User: What chemical problem does this site on the WYL domain-containing protein from Vibrio xiamenensis pose for a nanobody?

Target sequence: MIHSIHAKTKLLITYSDQERGKIATCECAPLDVTEYTEGNKLKIGYQFWNYDGIGRGEVLYIHPKQILAIINKNEQFCPSEFVDWIPNWILPRDWGIYS

Starting nanobody: EVQLLESGGGLVQPGGSLRLSCAASGRIGRSYSLAWFRQAPGKERELVSEINVFRSISYADSVKGRFTISRDNSKNTLYLQMNSLKPEDTAVYYCNAVRFRPGGAPEYWGQGTLVTVSS

Structure prediction before any mutation:
Amino acid sequence: MIHSIHAKTKLLITYSDQERGKIATCECAPLDVTEYTEGNKLKIGYQFWNYDGIGRGEVLYIHPKQILAIINKNEQFCPSEFVDWIPNWILPRDWGIYS
Amino acid sequence: EVQLLESGGGLVQPGGSLRLSCAASGRIGRSYSLAWFRQAPGKERELVSEINVFRSISYADSVKGRFTISRDNSKNTLYLQMNSLKPEDTAVYYCNAVRFRPGGAPEYWGQGTLVTVSS
Repeated sequence: MIHSIHAKTKLLITYSDQERGKIATCECAPLDVTEYTEGNKLKIGYQFWNYDGIGRGEVLYIHPKQILAIINKNEQFCPSEFVDWIPNWILPRDWGIYS
Repeated sequence: EVQLLESGGGLVQPGGSLRLSCAASGRIGRSYSLAWFRQAPGKERELVSEINVFRSISYADSVKGRFTISRDNSKNTLYLQMNSLKPEDTAVYYCNAVRFRPGGAPEYWGQGTLVTVSS
């Protein structure tokens, strides 16, 4: 994930979709990590920009335990495709004006 | 843009049950957190229950074990099942949706539905 952020490489992720009770795949761009609380436990989640299907154009929030496979695609993304805000990334990156 | 409309409020006796619904006019995707808030007369609006963007569910301590939040993606609807109602549950209940994007989190509110619990 961190390497793909720096290289601006698209990913194909396979994950357990708890909401639908099945395994799903998603073409995406890696965005960031986030911290959240579940019960009394602090947990870390991953953020992806979804290029695929019904969720196209949304941020996909995935628990690390839900991820079954990550494949680096031989295709780059451009942050200008989706960054329309002033970024405040937890994971640093050199994306020019989108850093 | 999302518009939210609550329904299912009314007058109920203590110990009774109600099911609130919140219909959304736009698609509520995986980037949205969904919540119910309530505001009793003279009090601040408080969080009742939430489904966050990771689909973890939380409840205020005062409603745990009595209220159940759920949603139906096919109907684009959020629900709050309220059981064992008490007079202190009397409030206007609001549906809330927040679209989480890294640069901002647009927030949407319904107009509210009144729940009155009295003898």

Expert: The binder must cover aromatic and greasy side chains, including the target's Y36, Y61 and W85, while accommodating acids such as its D17, E19, E38 and D84. All structures and binding changes here are computed by a model, not measured. Numbering is sequential along each chain, not an antibody scheme. Each mutant is made from and compared with the reference, the best design so far.

User: How does the binder substitution V53D, in CDR2, alter the interaction?

Expert: The predicted interaction is diminished. V53 rests against the target's Y61, whereas the mutant has no reliable pose. Putting a charge against that ring is probably costly.

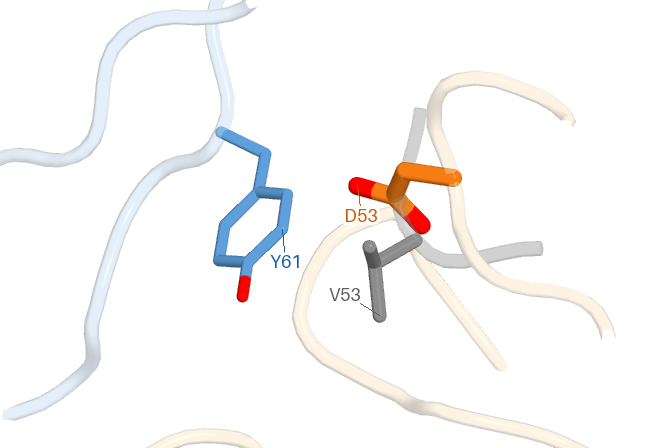
V53D beside the target's Y61, with the old side chain gray, the new one orange and target residues blue. Here and below, any dashes link polar atoms that lie close in one sampled model; the text counts only contacts that most of the models share.

User: Is S31R, in CDR1, harmful or helpful?

Expert: Harmful, by prediction. S31 only grazes the target's E58, V59 and Y61, and with arginine the model cannot place the binder confidently. A long side chain may not fit, despite the nearby acid.

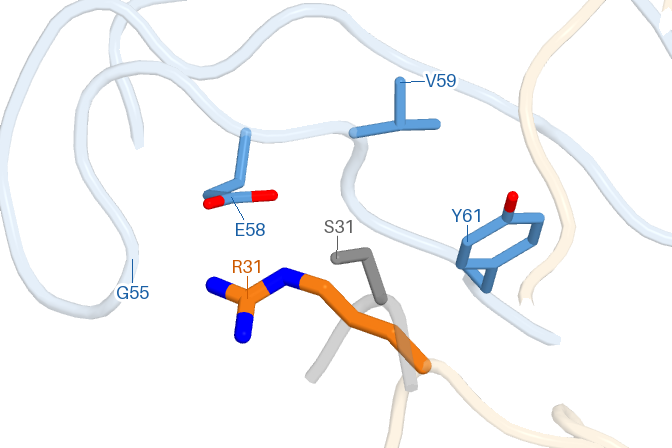
S31R with the target's G55, E58, V59 and Y61.

User: Is F54M/R99Q/P102V predicted to be the better binder?

Expert: No, predicted worse. In the reference, CDR2's F54 nestles among the target's T34, Y36, G45, Y61 and I62. In CDR3, R99 hydrogen-bonds to the target's G57 backbone and P102 lies against its W85. The mutant's pose is uncertain, and no single substitution can be blamed.

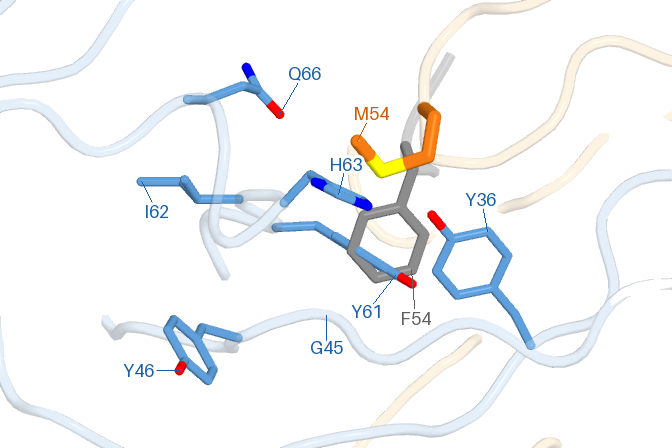
F54M with target residues including Y36, G45, Y61 and I62.

User: Is the effect of S56H, in CDR2, on affinity positive, negative or null?

Expert: About null, as modelled. Histidine keeps serine's hydrogen bond to the target's E38 and leans against that residue, while the binder's N73 loses its bond to the target's E19. The starting design remains the reference.

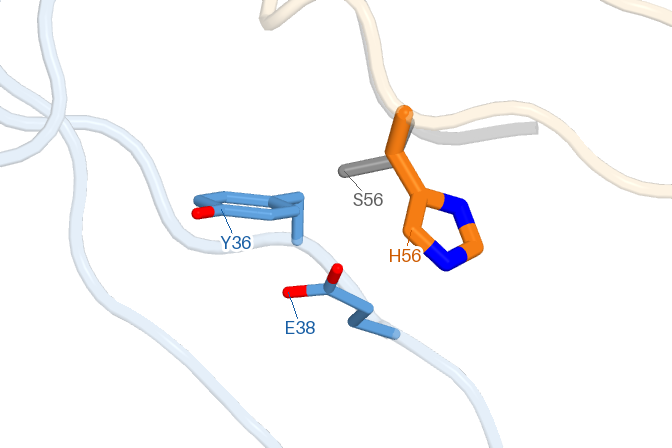
S56H with the target's Y36 and E38.

User: What does S56D do to the interaction?

Expert: The predicted interaction is enhanced. Aspartate gives up the target's E38, hydrogen-bonds to its Q18 and H63, and sits against the H63 ring. A carboxylate accepts hydrogen bonds well, which plausibly suits these partners. This mutant becomes the reference.

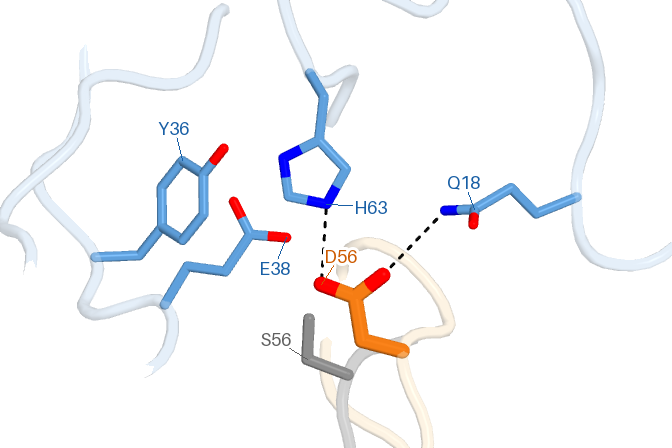
S56D with the target's Q18, Y36, E38 and H63.

User: Does F54M by itself harm or help this complex?

Expert: It is predicted to do great harm. F54 now also touches the target's H63, and its backbone hydrogen-bonds to the target's Q18. Methionine yields no trustworthy pose. It is hydrophobic too, but a flexible chain probably cannot stand in for a flat, rigid ring.

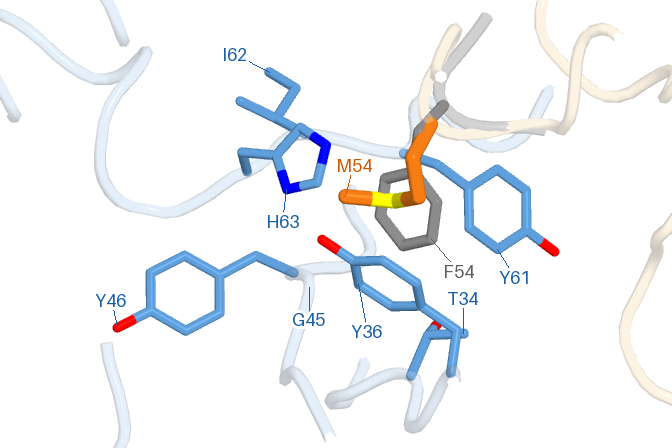
F54M with target residues including T34, Y36, Y61 and H63.

User: Is the D56E mutant expected to bind better?

Expert: No, predicted comparable. The longer acid keeps the hydrogen bond to the target's H63, but loses Q18 and approaches the like charge of E38. The binder's S31 gains contact with the target's V59, perhaps compensating. D56 stays.

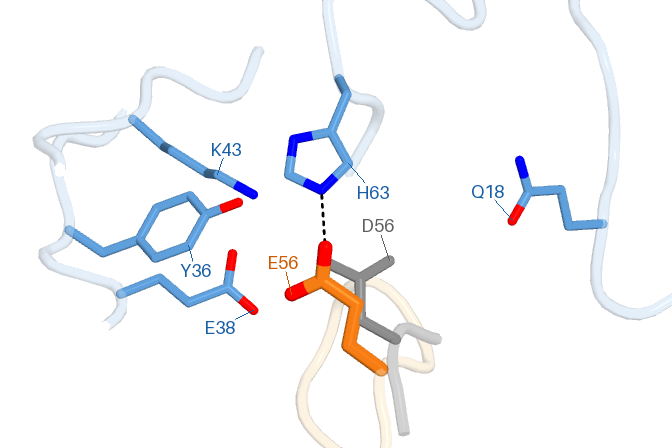
D56E with target residues including Q18, E38 and H63.

User: What is the effect on affinity of R55K/P102F/G103I, spanning CDR2 and CDR3?

Expert: Negative, in the prediction. R55 forms a salt bridge with the target's E19, which lysine hardly reaches. P102 lies against the target's W85 and W89, with a backbone hydrogen bond to W85, whereas phenylalanine only brushes W85. I103 meets the target's N88 more fully than glycine does, but the binder's F100 loses its backbone bond to the target's Y61. The losses seem to outweigh the gain, though their shares are unknown.

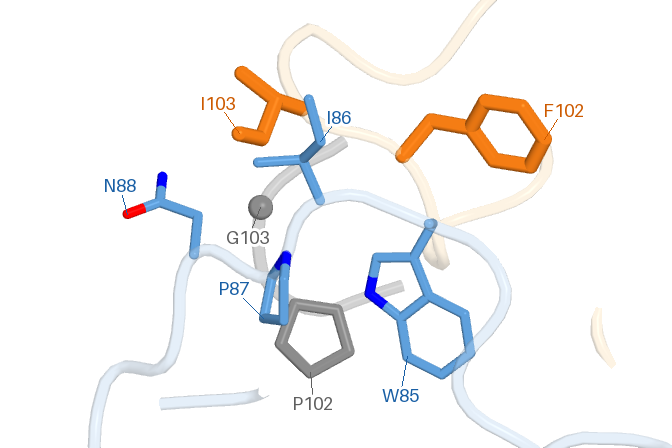
P102F and G103I near the target's W85, I86, P87 and N88, with the old binder laid onto the new pose.

User: How does S31I/V53I/F54Y change the interaction?

Expert: The predicted interaction is greatly diminished. In the reference, S31 hydrogen-bonds to the target's E58, while V53 and F54 flank its Y61. The mutant has no dependable pose. Each substitution adds bulk and S31I removes a hydroxyl, so crowding or a lost bond could be responsible.

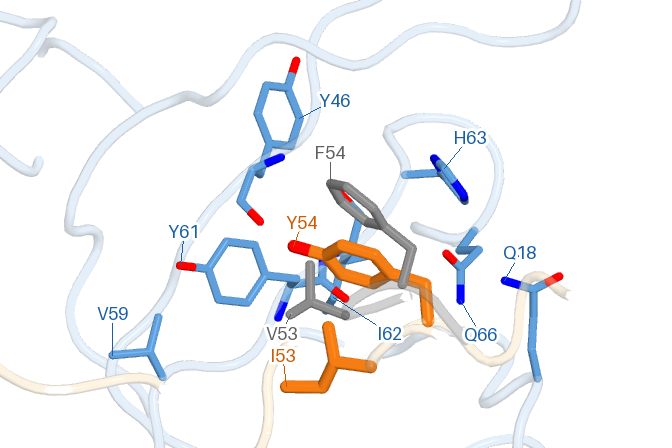
F54Y and V53I near the target's Q18, Y61, I62 and H63, with the mutant laid onto the earlier design's pose.

User: Is R101K, in CDR3, helpful or harmful?

Expert: Neither; the prediction is roughly neutral. Arginine forms a salt bridge with the target's D84 and lies along W85, while lysine only skims D84 and Y61. The binder's R30 gains contact with the target's L60, and P102 loses W89. The bridge appears dispensable, though the reference keeps R101.

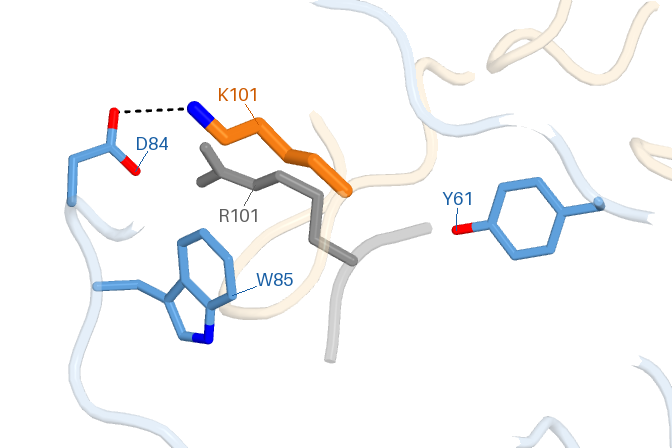
R101K with the target's Y61, D84 and W85.

User: Would V53I/R55H/R101K be the better binder?

Expert: No, predicted worse. I53 still meets the target's Y61, but H55 touches its E19 without arginine's salt bridge, and K101 has no lasting contact. F100's backbone bond to the target's Y61 also goes. Both mutants that replace R55 lose its bridge and fare worse, which suggests it matters, but neither isolates it.

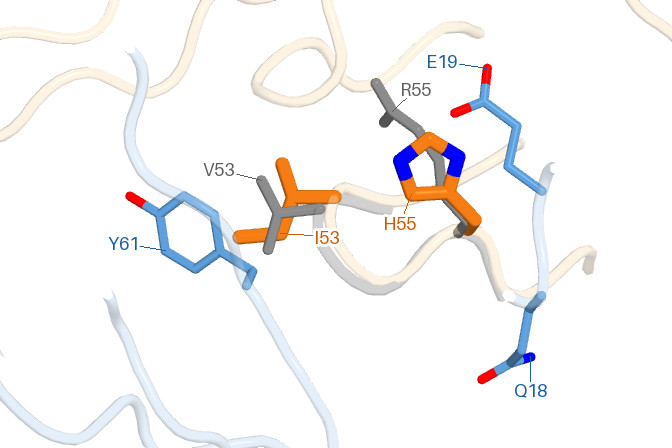
R55H and V53I with the target's Q18, E19 and Y61.

User: Is the effect of R27H/S31V/R101K on affinity positive, negative or null?

Expert: Strongly negative, as computed. In the reference, CDR1 holds the target's E58 through a salt bridge from R27 and a hydrogen bond from S31. The mutant cannot be positioned with confidence. Since R101K alone is about neutral, the CDR1 substitutions are the likelier cause: histidine is mostly uncharged and valine has no hydroxyl.

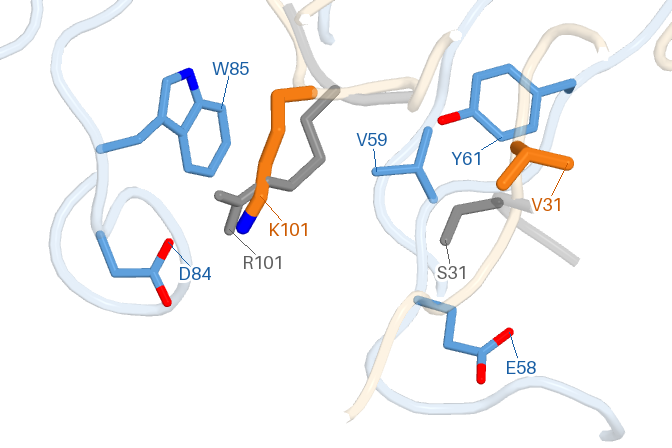
R101K and S31V with target residues including E58, D84 and W85.

User: State how F54L alters the interaction.

Expert: The modelled interaction is diminished. Leucine still reaches the target's Y36, G45, Y61, I62 and H63, but loses T34 and the backbone bond to Q18. The binder's D56 also lies less closely against H63. Leucine seems to fill this pocket less completely than phenylalanine.

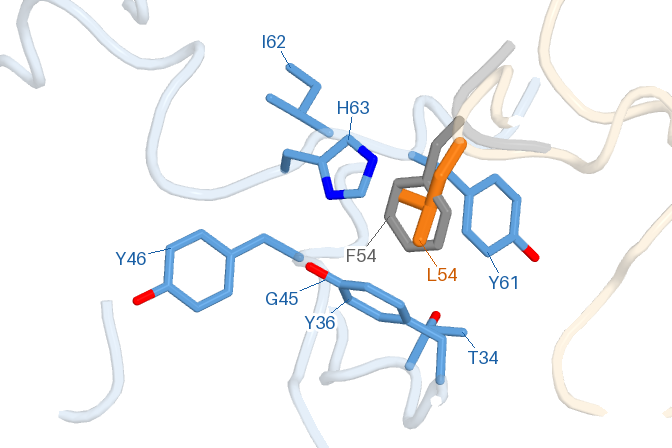
F54L with target residues including T34, Y36, Y61 and H63.

User: Is G104N, in CDR3, harmful or helpful?

Expert: Very helpful, by prediction. Glycine has no steady partner, whereas asparagine settles against the target's W85. The binder's P102 gains a backbone-to-backbone hydrogen bond with the target's N88, R101 reaches the target's V59, and S31 bonds to the V59 backbone. A side chain here may both cover the tryptophan and steady the loop. This is the new reference.

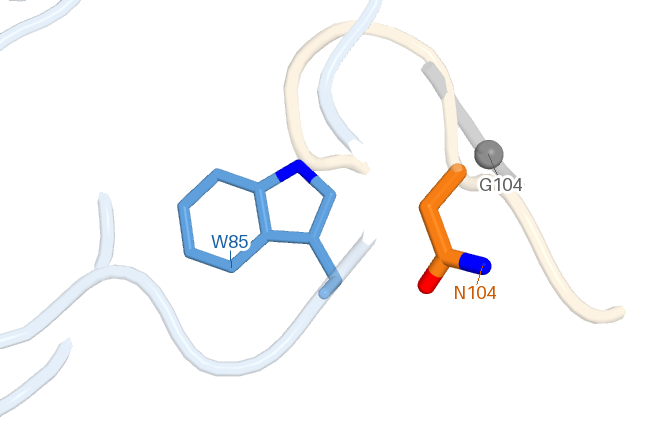
G104N beside the target's W85.

User: Is F100L/A105R/P106V, all in CDR3, predicted to bind better?

Expert: Yes, predicted better, and it becomes the reference. L100 keeps the backbone bond to the target's Y61 but loses phenylalanine's side-chain contact. Positions 105 and 106 have no stable partner before or after. Elsewhere, R27 bonds to the target's I54 backbone and R30 meets its L60, while P102 loses its packing against W85. These contacts do not clearly explain the gain or single out a substitution.

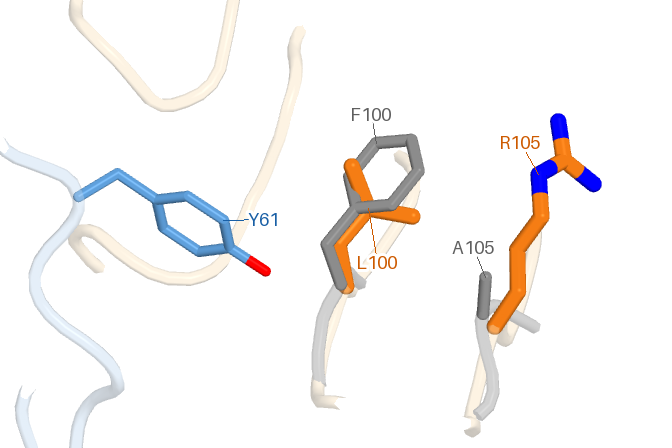
F100L and A105R, with the target's Y61.

User: Which way does N104S move affinity?

Expert: The expected effect is about null. Serine rests against the target's W85 as asparagine does, so the amide seems unnecessary. N104 stays.

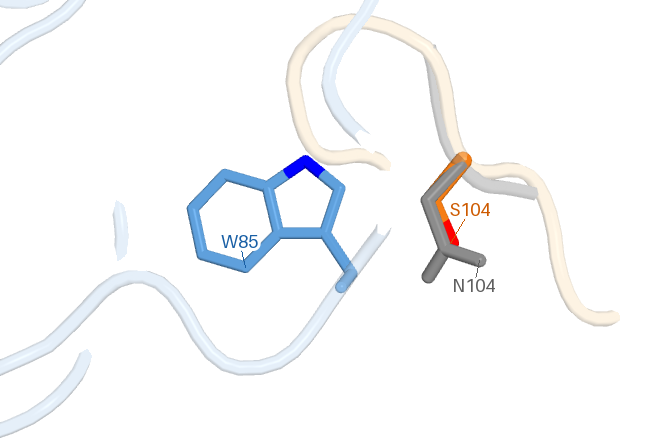
N104S beside the target's W85.

User: Which design is best overall?

Expert: The one carrying S56D/F100L/G104N/A105R/P106V. It is predicted to bind far better than the start, with a confidently modelled interface.

Final nanobody: EVQLLESGGGLVQPGGSLRLSCAASGRIGRSYSLAWFRQAPGKERELVSEINVFRDISYADSVKGRFTISRDNSKNTLYLQMNSLKPEDTAVYYCNAVRLRPGNRVEYWGQGTLVTVSS

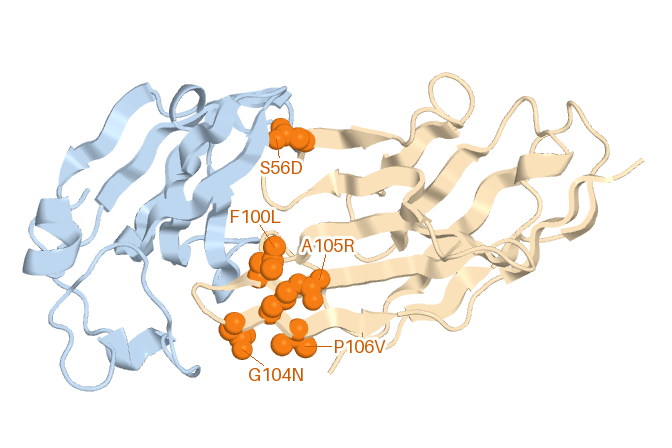
The whole final complex, with the target pale blue, the binder pale orange and side chains that differ from the start as orange spheres.

User: What does this target want from a binder?

Expert: The predictions favor phenylalanine at binder position 54, in the pocket around the target's Y36 and Y61, with valine beside it at 53. They favor an acid at 56 that reaches the target's H63, and a small polar side chain, asparagine or serine, at 104 against its W85.

The best design also surrounds the target's E19 with arginines at 30, 55 and 71, and uses serine at 31 to bond to its E58 and V59. Binder positions 100 and 102 supply backbone hydrogen bonds, with leucine accepted at 100 and proline retained at 102. Position 101 tolerates arginine or lysine.

The predictions argue against methionine or leucine at 54, aspartate at 53, arginine at 31 and glycine at 104. More tentatively, since these appear only in combinations, they disfavor replacing R55 or putting a branched hydrophobic residue at 31.